The target is barrier-to-autointegration factor-like protein from Cololabis saira: MADDTKKHRAFVAELMWSKPVTALPGIGEKKLGKNLRTQGFTRASAVLGHFVQMGRDPEKFKKWLKDDIRAKIHQADLCTRALVEWCDAFL

The starting binder is an antibody Fv: VH: EVKLVESGGGLVQPGGSLKLSCATSGFTFSESDLYWVRQNSEKRLEWVAFILREHNLKFYADIVKGRFTISRDNAKNTLYLQMSRLKSEDTAMYYCTRSSEYSTPEKEYVQFMADWGQGTLVTVSA VL: DIQMTQTTSSLSASLGDRVTISCRASQDISGNLNWYQQKPDGTVKLLIFYADNLHSGVPSRFSGSGSGTDYSLTISNLEQEDIATYFCQQNKYLPPTFGGGTKLEIL

Here is the predicted structure of the unmutated complex.
């Protein structure tokens, strides 16, 4: 919880550039990070790009995370909220 | 040898438009993140726009949002900056840059502007 | 936005001298600080990335140091070719921001 809050603040405030997918809130090294890399998403910016291609639609993106990446509901929520906030601030 | 060459600068009236080009060679263009940076007459450097390799994601400085469009053509290894509704404050030398990245042993991921072009001058004057 | 401050805008030194150029960030940038050299003809080159990593091809007389908010570029054994303006730049936070530059002249 506190670690997730710190991770969220860092992600939404910082340049995303070359950060790995595990910099995304809710995305850990062992399961979701591996699943994303297996599907060709190596950098956080690739996941952001996919979110943008979905029209920045939070429900569509959460469904993709749950169905394709196998995220649990709260993991998908954490990741999606971070991307929404990042996009609102910088796009 | 990494090479970036900007072109398309010139004299334009306020409200006008220009399209800058940055022809590149010596690196894998499609796998690169790229910037436009400008330097005004007071010699201040200011980031203008950034384009990522993934999905051609584009980011802009607040002062140019809605007026400038960054784009890339991977087939021609060329970066572009379409500038519209130009203001006197946009007068500057415009550089394109290729970013590179470094991963620390502590898993910190950083970027820097590794290679710069020579610049192209844009002057916005009535 | 992160303010990058180079309090010394102009600096004069002699050939062979050792000079230090300072850069301060308005908040902690955790070493994500780069140094660029701009020659009088406008040519810009990367010197140092991530506070203290020497970019390929840059002479070893250049070095970087610092952490947190305070950073320095040191040039030892100044040579004529070191006549340039030196800019620091943070790349941790969007937007990336540059210091105002320090112009080095050799007398």
């Amino acid at each position: 919880m506190a670690d997730d809050t710190k991770k969220h603040r860092a992600f939404v405030a910082e340049l995303m550039w070359s950060k790995p997918v595990t910099a995304l809130p809710g995305i850990g090294e062992k399961k979701l990070g591996k699943n994303l890399r297996t599907q060709g998403f190596t950098r956080a910016s690739a996941v952001l790009g996919h979110f943008v291609q979905m029209g920045r639609d939070p429900e569509k993106f959460k469904k993709w995370l749950k169905d394709d990446i196998r995220a649990k509901i709260h993991q998908a929520d954490l990741c999606t909220r971070a991307l929404v906030e990042w996009c609102d601030a910088f796009l | 040898e990494v090479k970036l060459v900007e072109s398309g600068g010139g004299l334009v009236q306020p409200g006008g438009s220009l399209k800058l080009s940055c022809a590149t060679s010596g690196f894998t263009f499609s796998e690169s993140d790229l910037y436009w940076v400008r330097q005004n007459s007071e010699k201040r450097l200011e980031w203008v726009a950034f384009i990522l390799r993934e999905h051609n994601l584009k980011f802009y400085a607040d002062i140019v949002k809605g007026r400038f469009t960054i784009s890339r053509d991977n087939a021609k290894n060329t970066l572009y900056l379409q500038m519209s509704r130009l203001k006197s404050e946009d007068t500057a030398m415009y550089y394109c840059t290729r970013s590179s990245e470094y991963s620390t042993p502590e898993k910190e991921y950083v970027q820097f502007m590794a290679d710069w072009g020579q610049g192209t001058l844009v002057t916005v004057s009535a | 936005d992160i303010q990058m401050t180079q309090t010394t805008s102009s600096l004069s030194a002699s050939l062979g001298d050792r000079v230090t150029i300072s850069c301060r960030a308005s908040q902690d940038i955790s070493g994500n600080l780069n140094w660029y050299q701009q020659k009088p003809d406008g040519t810009v080159k990367l010197l140092i990335f991530y506070a203290d990593n020497l970019h390929s091809g840059v002479p070893s007389r250049f070095s970087g140091s610092g952490s947190g908010t305070d950073y320095s570029l040191t040039i030892s054994n100044l040579e004529q070719e070191d006549i340039a303006t030196y800019f620091c730049q943070q790349n941790k936070y969007l937007p990336p921001t540059f210091g105002g530059g320090t112009k080095l002249e050799i007398l």

The site combines a loop-rich stretch from A13 to P20, R43 and the helix following it, and the C-terminal W86, F90 and L91. Heavy CDR-H2 lies along the helix, while heavy CDR-H3 and light CDR-L3 meet the region around W17.

All structures and changes in binding are computed, not measured. Numbering is sequential along each chain. Binder residues are labelled heavy or light, and all others belong to the target.

## Candidate 1: heavy F59H

Our model suggests that heavy F59H hinders recognition of the target. Phenylalanine packs on W86 and L91, whereas histidine shifts to F90 and hydrogen-bonds to its backbone. Heavy L57 also loses V52. The new bond probably cannot replace the hydrophobic packing.

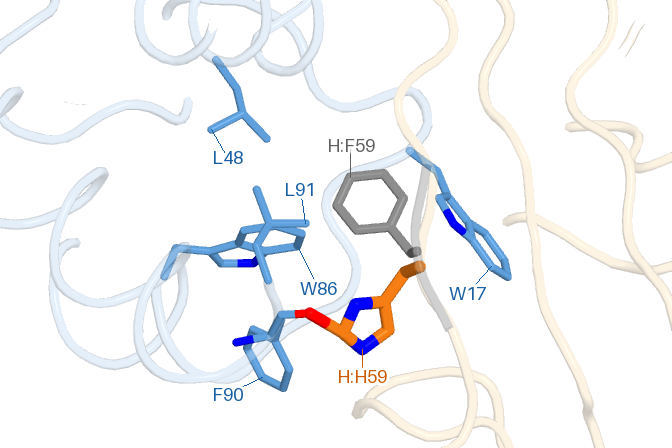
Heavy F59H (old side chain gray, new orange) is shown with target W86, F90 and L91 (blue). These views use one predicted model apiece and draw its polar contacts as dashes; a bond that most other predictions lack is treated as absent in the text.

## Candidate 2: heavy Y109H

With heavy Y109H, the binder is predicted to bind about as strongly as the running best. Histidine keeps tyrosine's contact with P20 and adds K19, but heavy Q111 loses its hydrogen bond to S18. These changes may offset each other.

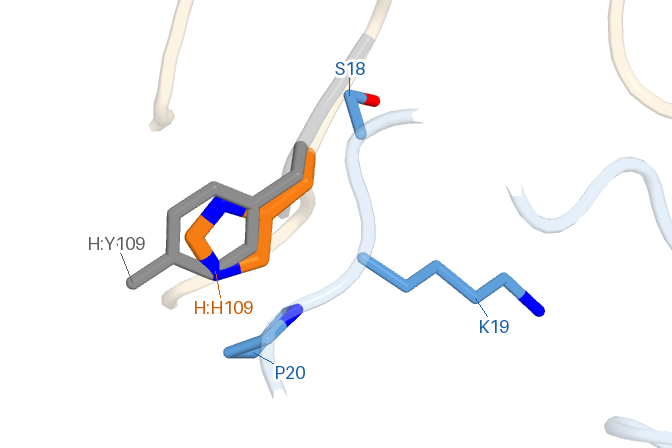
Heavy Y109H is shown with target S18, K19 and P20.

## Candidate 3: light L94F

In the presence of light L94F, predicted binding appears essentially unaffected. Both side chains pack on L15, W17 and F90, and heavy F59 gains W17. This hydrophobic patch seems to accept the ring without rewarding it.

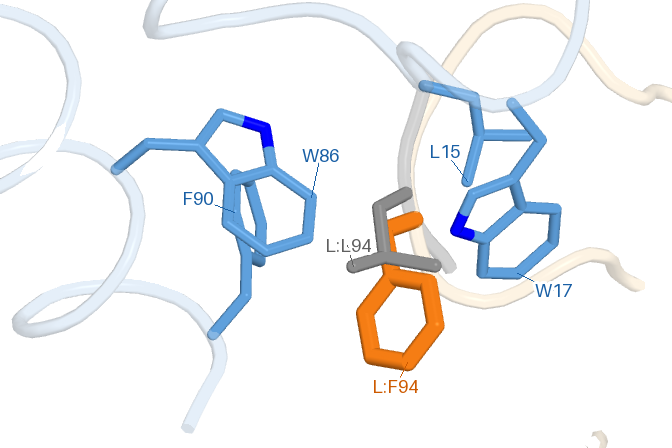
Light L94F is shown with target L15, W17 and F90.

## Candidate 4: heavy L52Q

The model suggests that heavy L52Q severely hinders recognition. Leucine only grazes R43 and S45, and the mutant cannot be placed reliably on the target. Contacts do not explain so large a loss, though leucine may help shape CDR-H2.

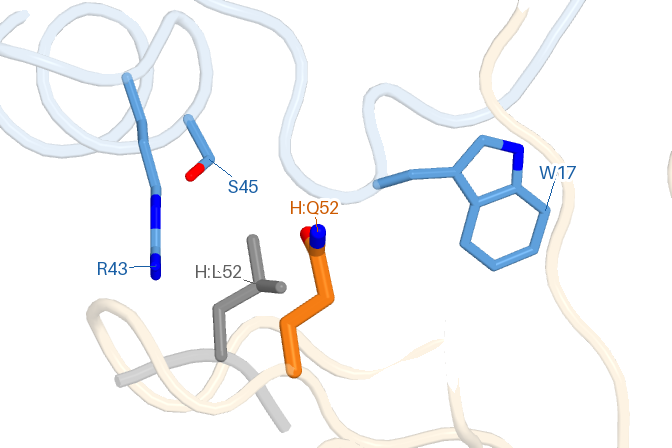
Heavy L52Q is shown with target W17, R43 and S45.

## Candidate 5: light N91Y

If the binder carries light N91Y, it is expected to bind about as strongly. Asparagine packs on W17, while tyrosine merely brushes L15. Heavy E101 and heavy Q111 lose their hydrogen bonds to S18, and heavy F59 gains W17. It is unclear why the losses cost so little.

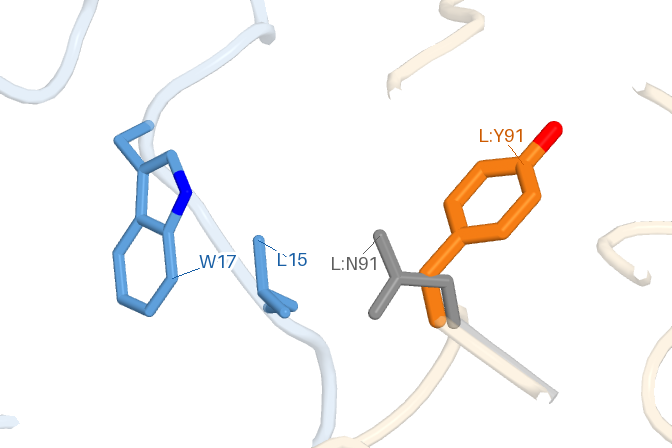
Light N91Y is shown with target L15 and W17.

## Candidate 6: heavy E54Q

With heavy E54Q, modelled binding appears diminished. Glutamate forms a salt bridge with R43, hydrogen-bonds to S45 and packs on S45 and A46. Glutamine retains only A46, and CDR-H3 loosens around S18. The two side chains are similar in size, which points to charge as the cause.

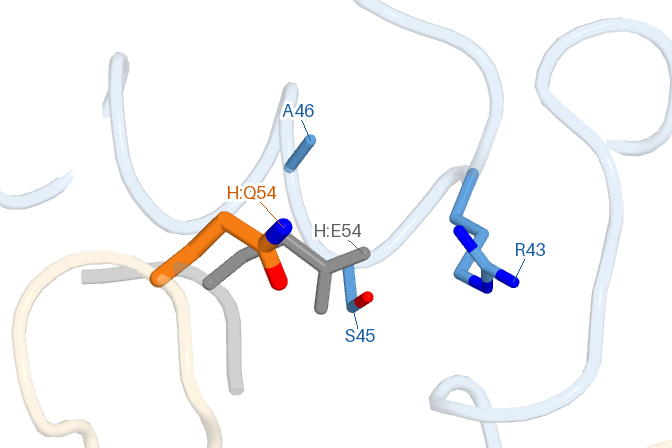
Heavy E54Q is shown with target R43, S45 and A46.

## Candidate 7: light Y93F

Our model suggests that light Y93F has little effect on recognition. The ring stays on A13 but leaves E14, and heavy F59 gains W17. The tyrosine hydroxyl seems dispensable.

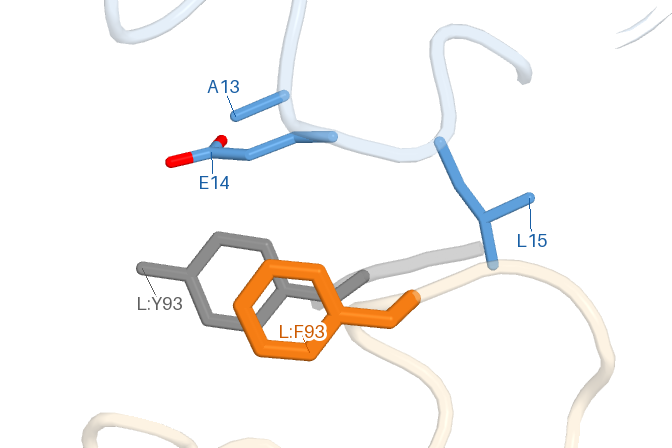
Light Y93F is shown with target A13 and E14.

## Candidate 8: light L94M

A binder with light L94M is predicted to bind about as strongly. Flexible, nonpolar methionine reproduces leucine's packing on L15, W17 and F90, consistent with some tolerance for shape here.

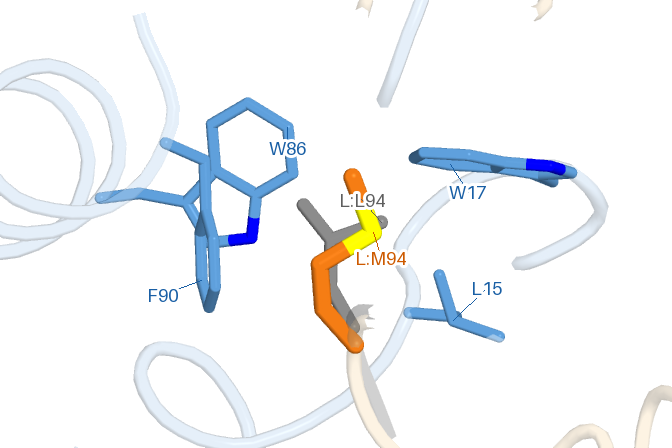
Light L94M is shown with target L15, W17 and F90.

## Candidate 9: heavy E54I

In the presence of heavy E54I, computed binding appears diminished. Like glutamine, isoleucine keeps only A46, giving up R43 and S45. Heavy D33 also loses its salt bridge with R43, and heavy E101 leaves S18. New contacts from heavy Y109 to S18 and R43 do not seem to compensate. Both neutral replacements thus suggest a need for negative charge. The starting design remains the running best.

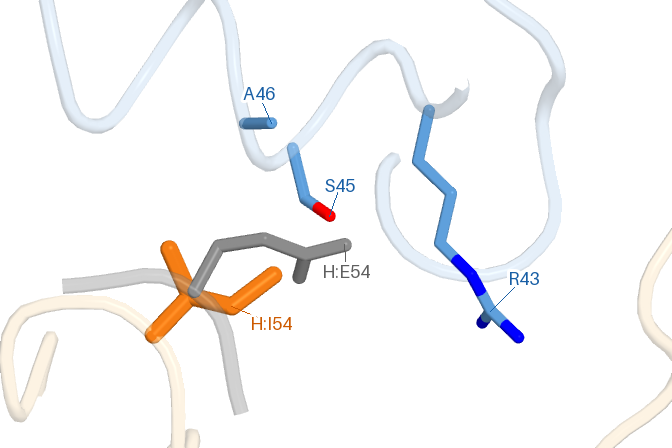
Heavy E54I is shown with target R43, S45 and A46.

## Candidate 10: heavy L57W

The model suggests that heavy L57W severely hinders recognition. Leucine lies against L48, G49 and V52 on the helix, while the mutant yields no dependable bound structure. The indole may be too bulky for this close fit.

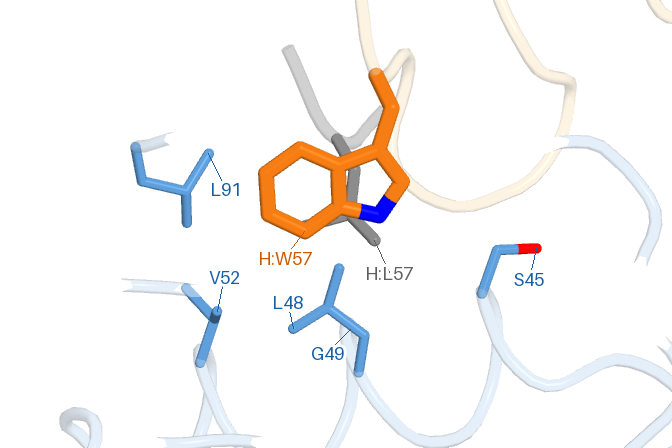
Heavy L57W is shown with target L48, G49 and V52.

## Candidate 11: heavy H55Y

If the binder carries heavy H55Y, it is expected to bind more strongly. Tyrosine keeps histidine's packing on G49 and Q53, and adds both packing and a hydrogen bond with target H50. Its longer reach along the helix is the likely benefit. Heavy F59 gains W17, but that also occurs in candidates that do not improve. This candidate becomes the running best.

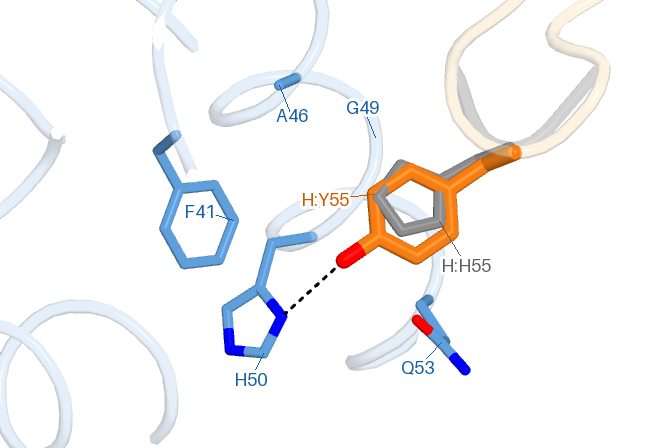
Heavy H55Y is shown with target G49, H50 and Q53.

## Candidate 12: heavy F59I

With heavy F59I, predicted binding appears largely unchanged from the new running best. Isoleucine keeps W17 and W86 but loses L91. Light L94 gains W86, heavy L57 loses G49, and heavy Q111 moves its hydrogen bond from S18 to W17. Taken with the histidine result, this suggests that hydrophobicity matters more here than a ring. Phenylalanine is retained.

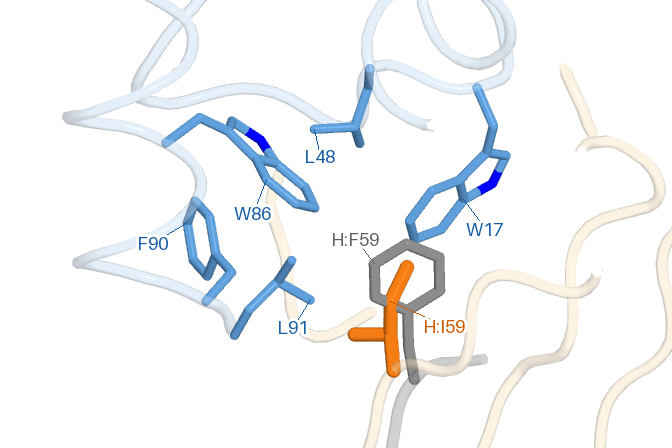
Heavy F59I is shown with target W17, W86 and L91.

## Candidate 13: heavy Y109G

Our model suggests that heavy Y109G enhances recognition. In the running best, tyrosine packs on K19 and P20, whereas glycine only skims W17, S18 and K19. Heavy E108 takes over P20, heavy L52 gains S45 and light P96 gains L15. Removing the ring, which histidine did not do, may let the loops settle against the target. The mutation is carried forward with heavy H55Y.

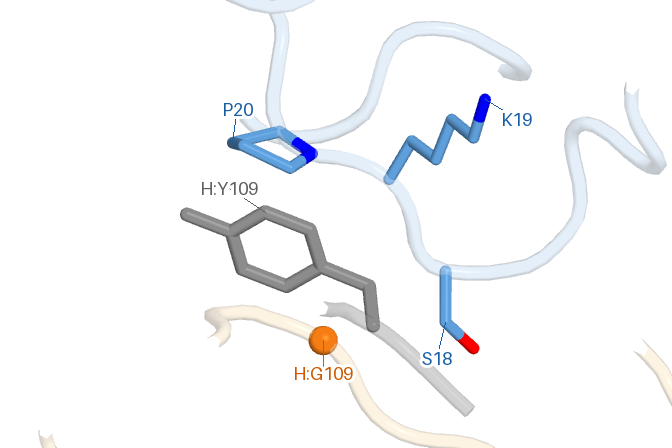
Heavy Y109G is shown with target S18, K19 and P20.

## Candidate 14: light L94W

With light L94W, the binder is predicted to bind less strongly. Leucine now packs on W17 and F90. Tryptophan keeps both and adds L15, but light P96 loses L15. The indole may crowd a space that accommodated phenylalanine and methionine in the starting design.

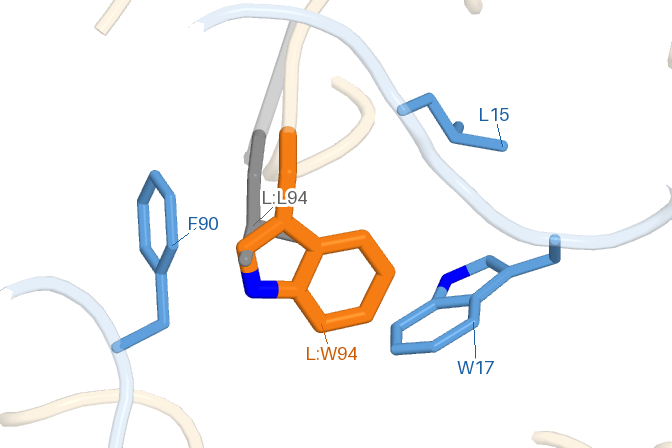
Light L94W is shown with target L15, W17 and F90.

## Candidate 15: heavy F50H

In the presence of heavy F50H, modelled binding appears enhanced. Both rings pack on W17, so the differences lie nearby. Heavy Y35 and the framework residue heavy W47 gain W17, and heavy F59 gains L48, while heavy Q111 loses its W17 packing and heavy L52 loses S45. The smaller ring may let W17 sit deeper among the aromatic residues. The mutation joins the running best.

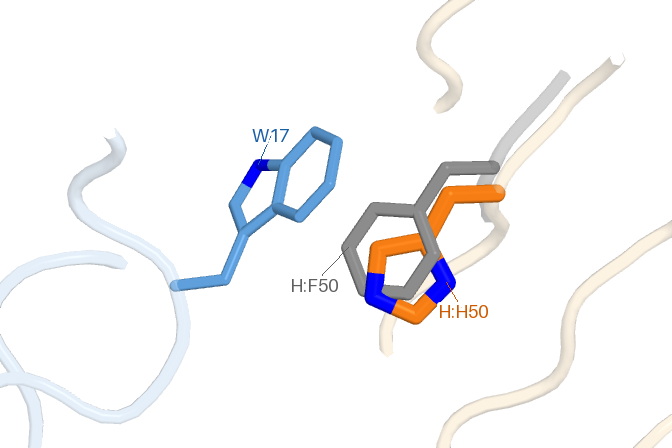
Heavy F50H is shown with target W17.

## Candidate 16: light L94Y

The model suggests that light L94Y severely hinders recognition. Tyrosine keeps F90 and adds L15 but gives up leucine's contact with W17. Heavy W47 and heavy L52 also lose W17, and heavy Y55 loses its hydrogen bond to target H50, although heavy Q111 and light N91 gain contacts with W17. The added length and polar hydroxyl may disrupt this hydrophobic patch. Phenylalanine was tolerated on a different background, so the hydroxyl alone cannot be blamed.

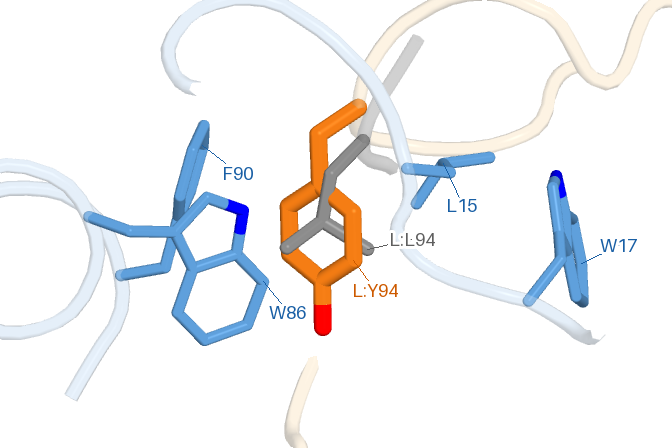
Light L94Y is shown with target L15, W17 and F90.

## Final design

The best design overall is candidate 15, heavy F50H+H55Y+Y109G: VH: EVKLVESGGGLVQPGGSLKLSCATSGFTFSESDLYWVRQNSEKRLEWVAHILREYNLKFYADIVKGRFTISRDNAKNTLYLQMSRLKSEDTAMYYCTRSSEYSTPEKEGVQFMADWGQGTLVTVSA VL: DIQMTQTTSSLSASLGDRVTISCRASQDISGNLNWYQQKPDGTVKLLIFYADNLHSGVPSRFSGSGSGTDYSLTISNLEQEDIATYFCQQNKYLPPTFGGGTKLEIL

It is predicted to bind far better than the starting design, with a confidently modelled interface.

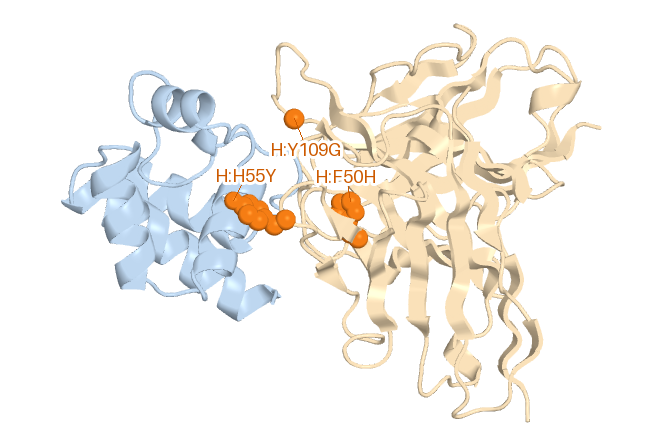
The final complex is shown with the target pale blue, the binder pale orange and the mutated side chains as orange spheres.

## What the predictions favor

The predictions favor enclosing target W17 with heavy Y35, W47, H50, L52 and F59, and light L94 and P96. Heavy 50 does better with histidine than phenylalanine. Heavy 59 suits a hydrophobe facing W86, and light 94 a moderately sized nonpolar residue facing F90.

Target R43 is met by the acidic heavy D33, E54 and E101, of which only heavy E54 is tested. Along the helix, the model favors leucine at heavy 57 and tyrosine at heavy 55, reaching target H50. Near P20, it prefers glycine to a ring at heavy 109.

The changes to avoid are neutralizing heavy E54, placing glutamine at heavy 52 or histidine at heavy 59, and introducing tryptophan at heavy 57 or either tryptophan or tyrosine at light 94.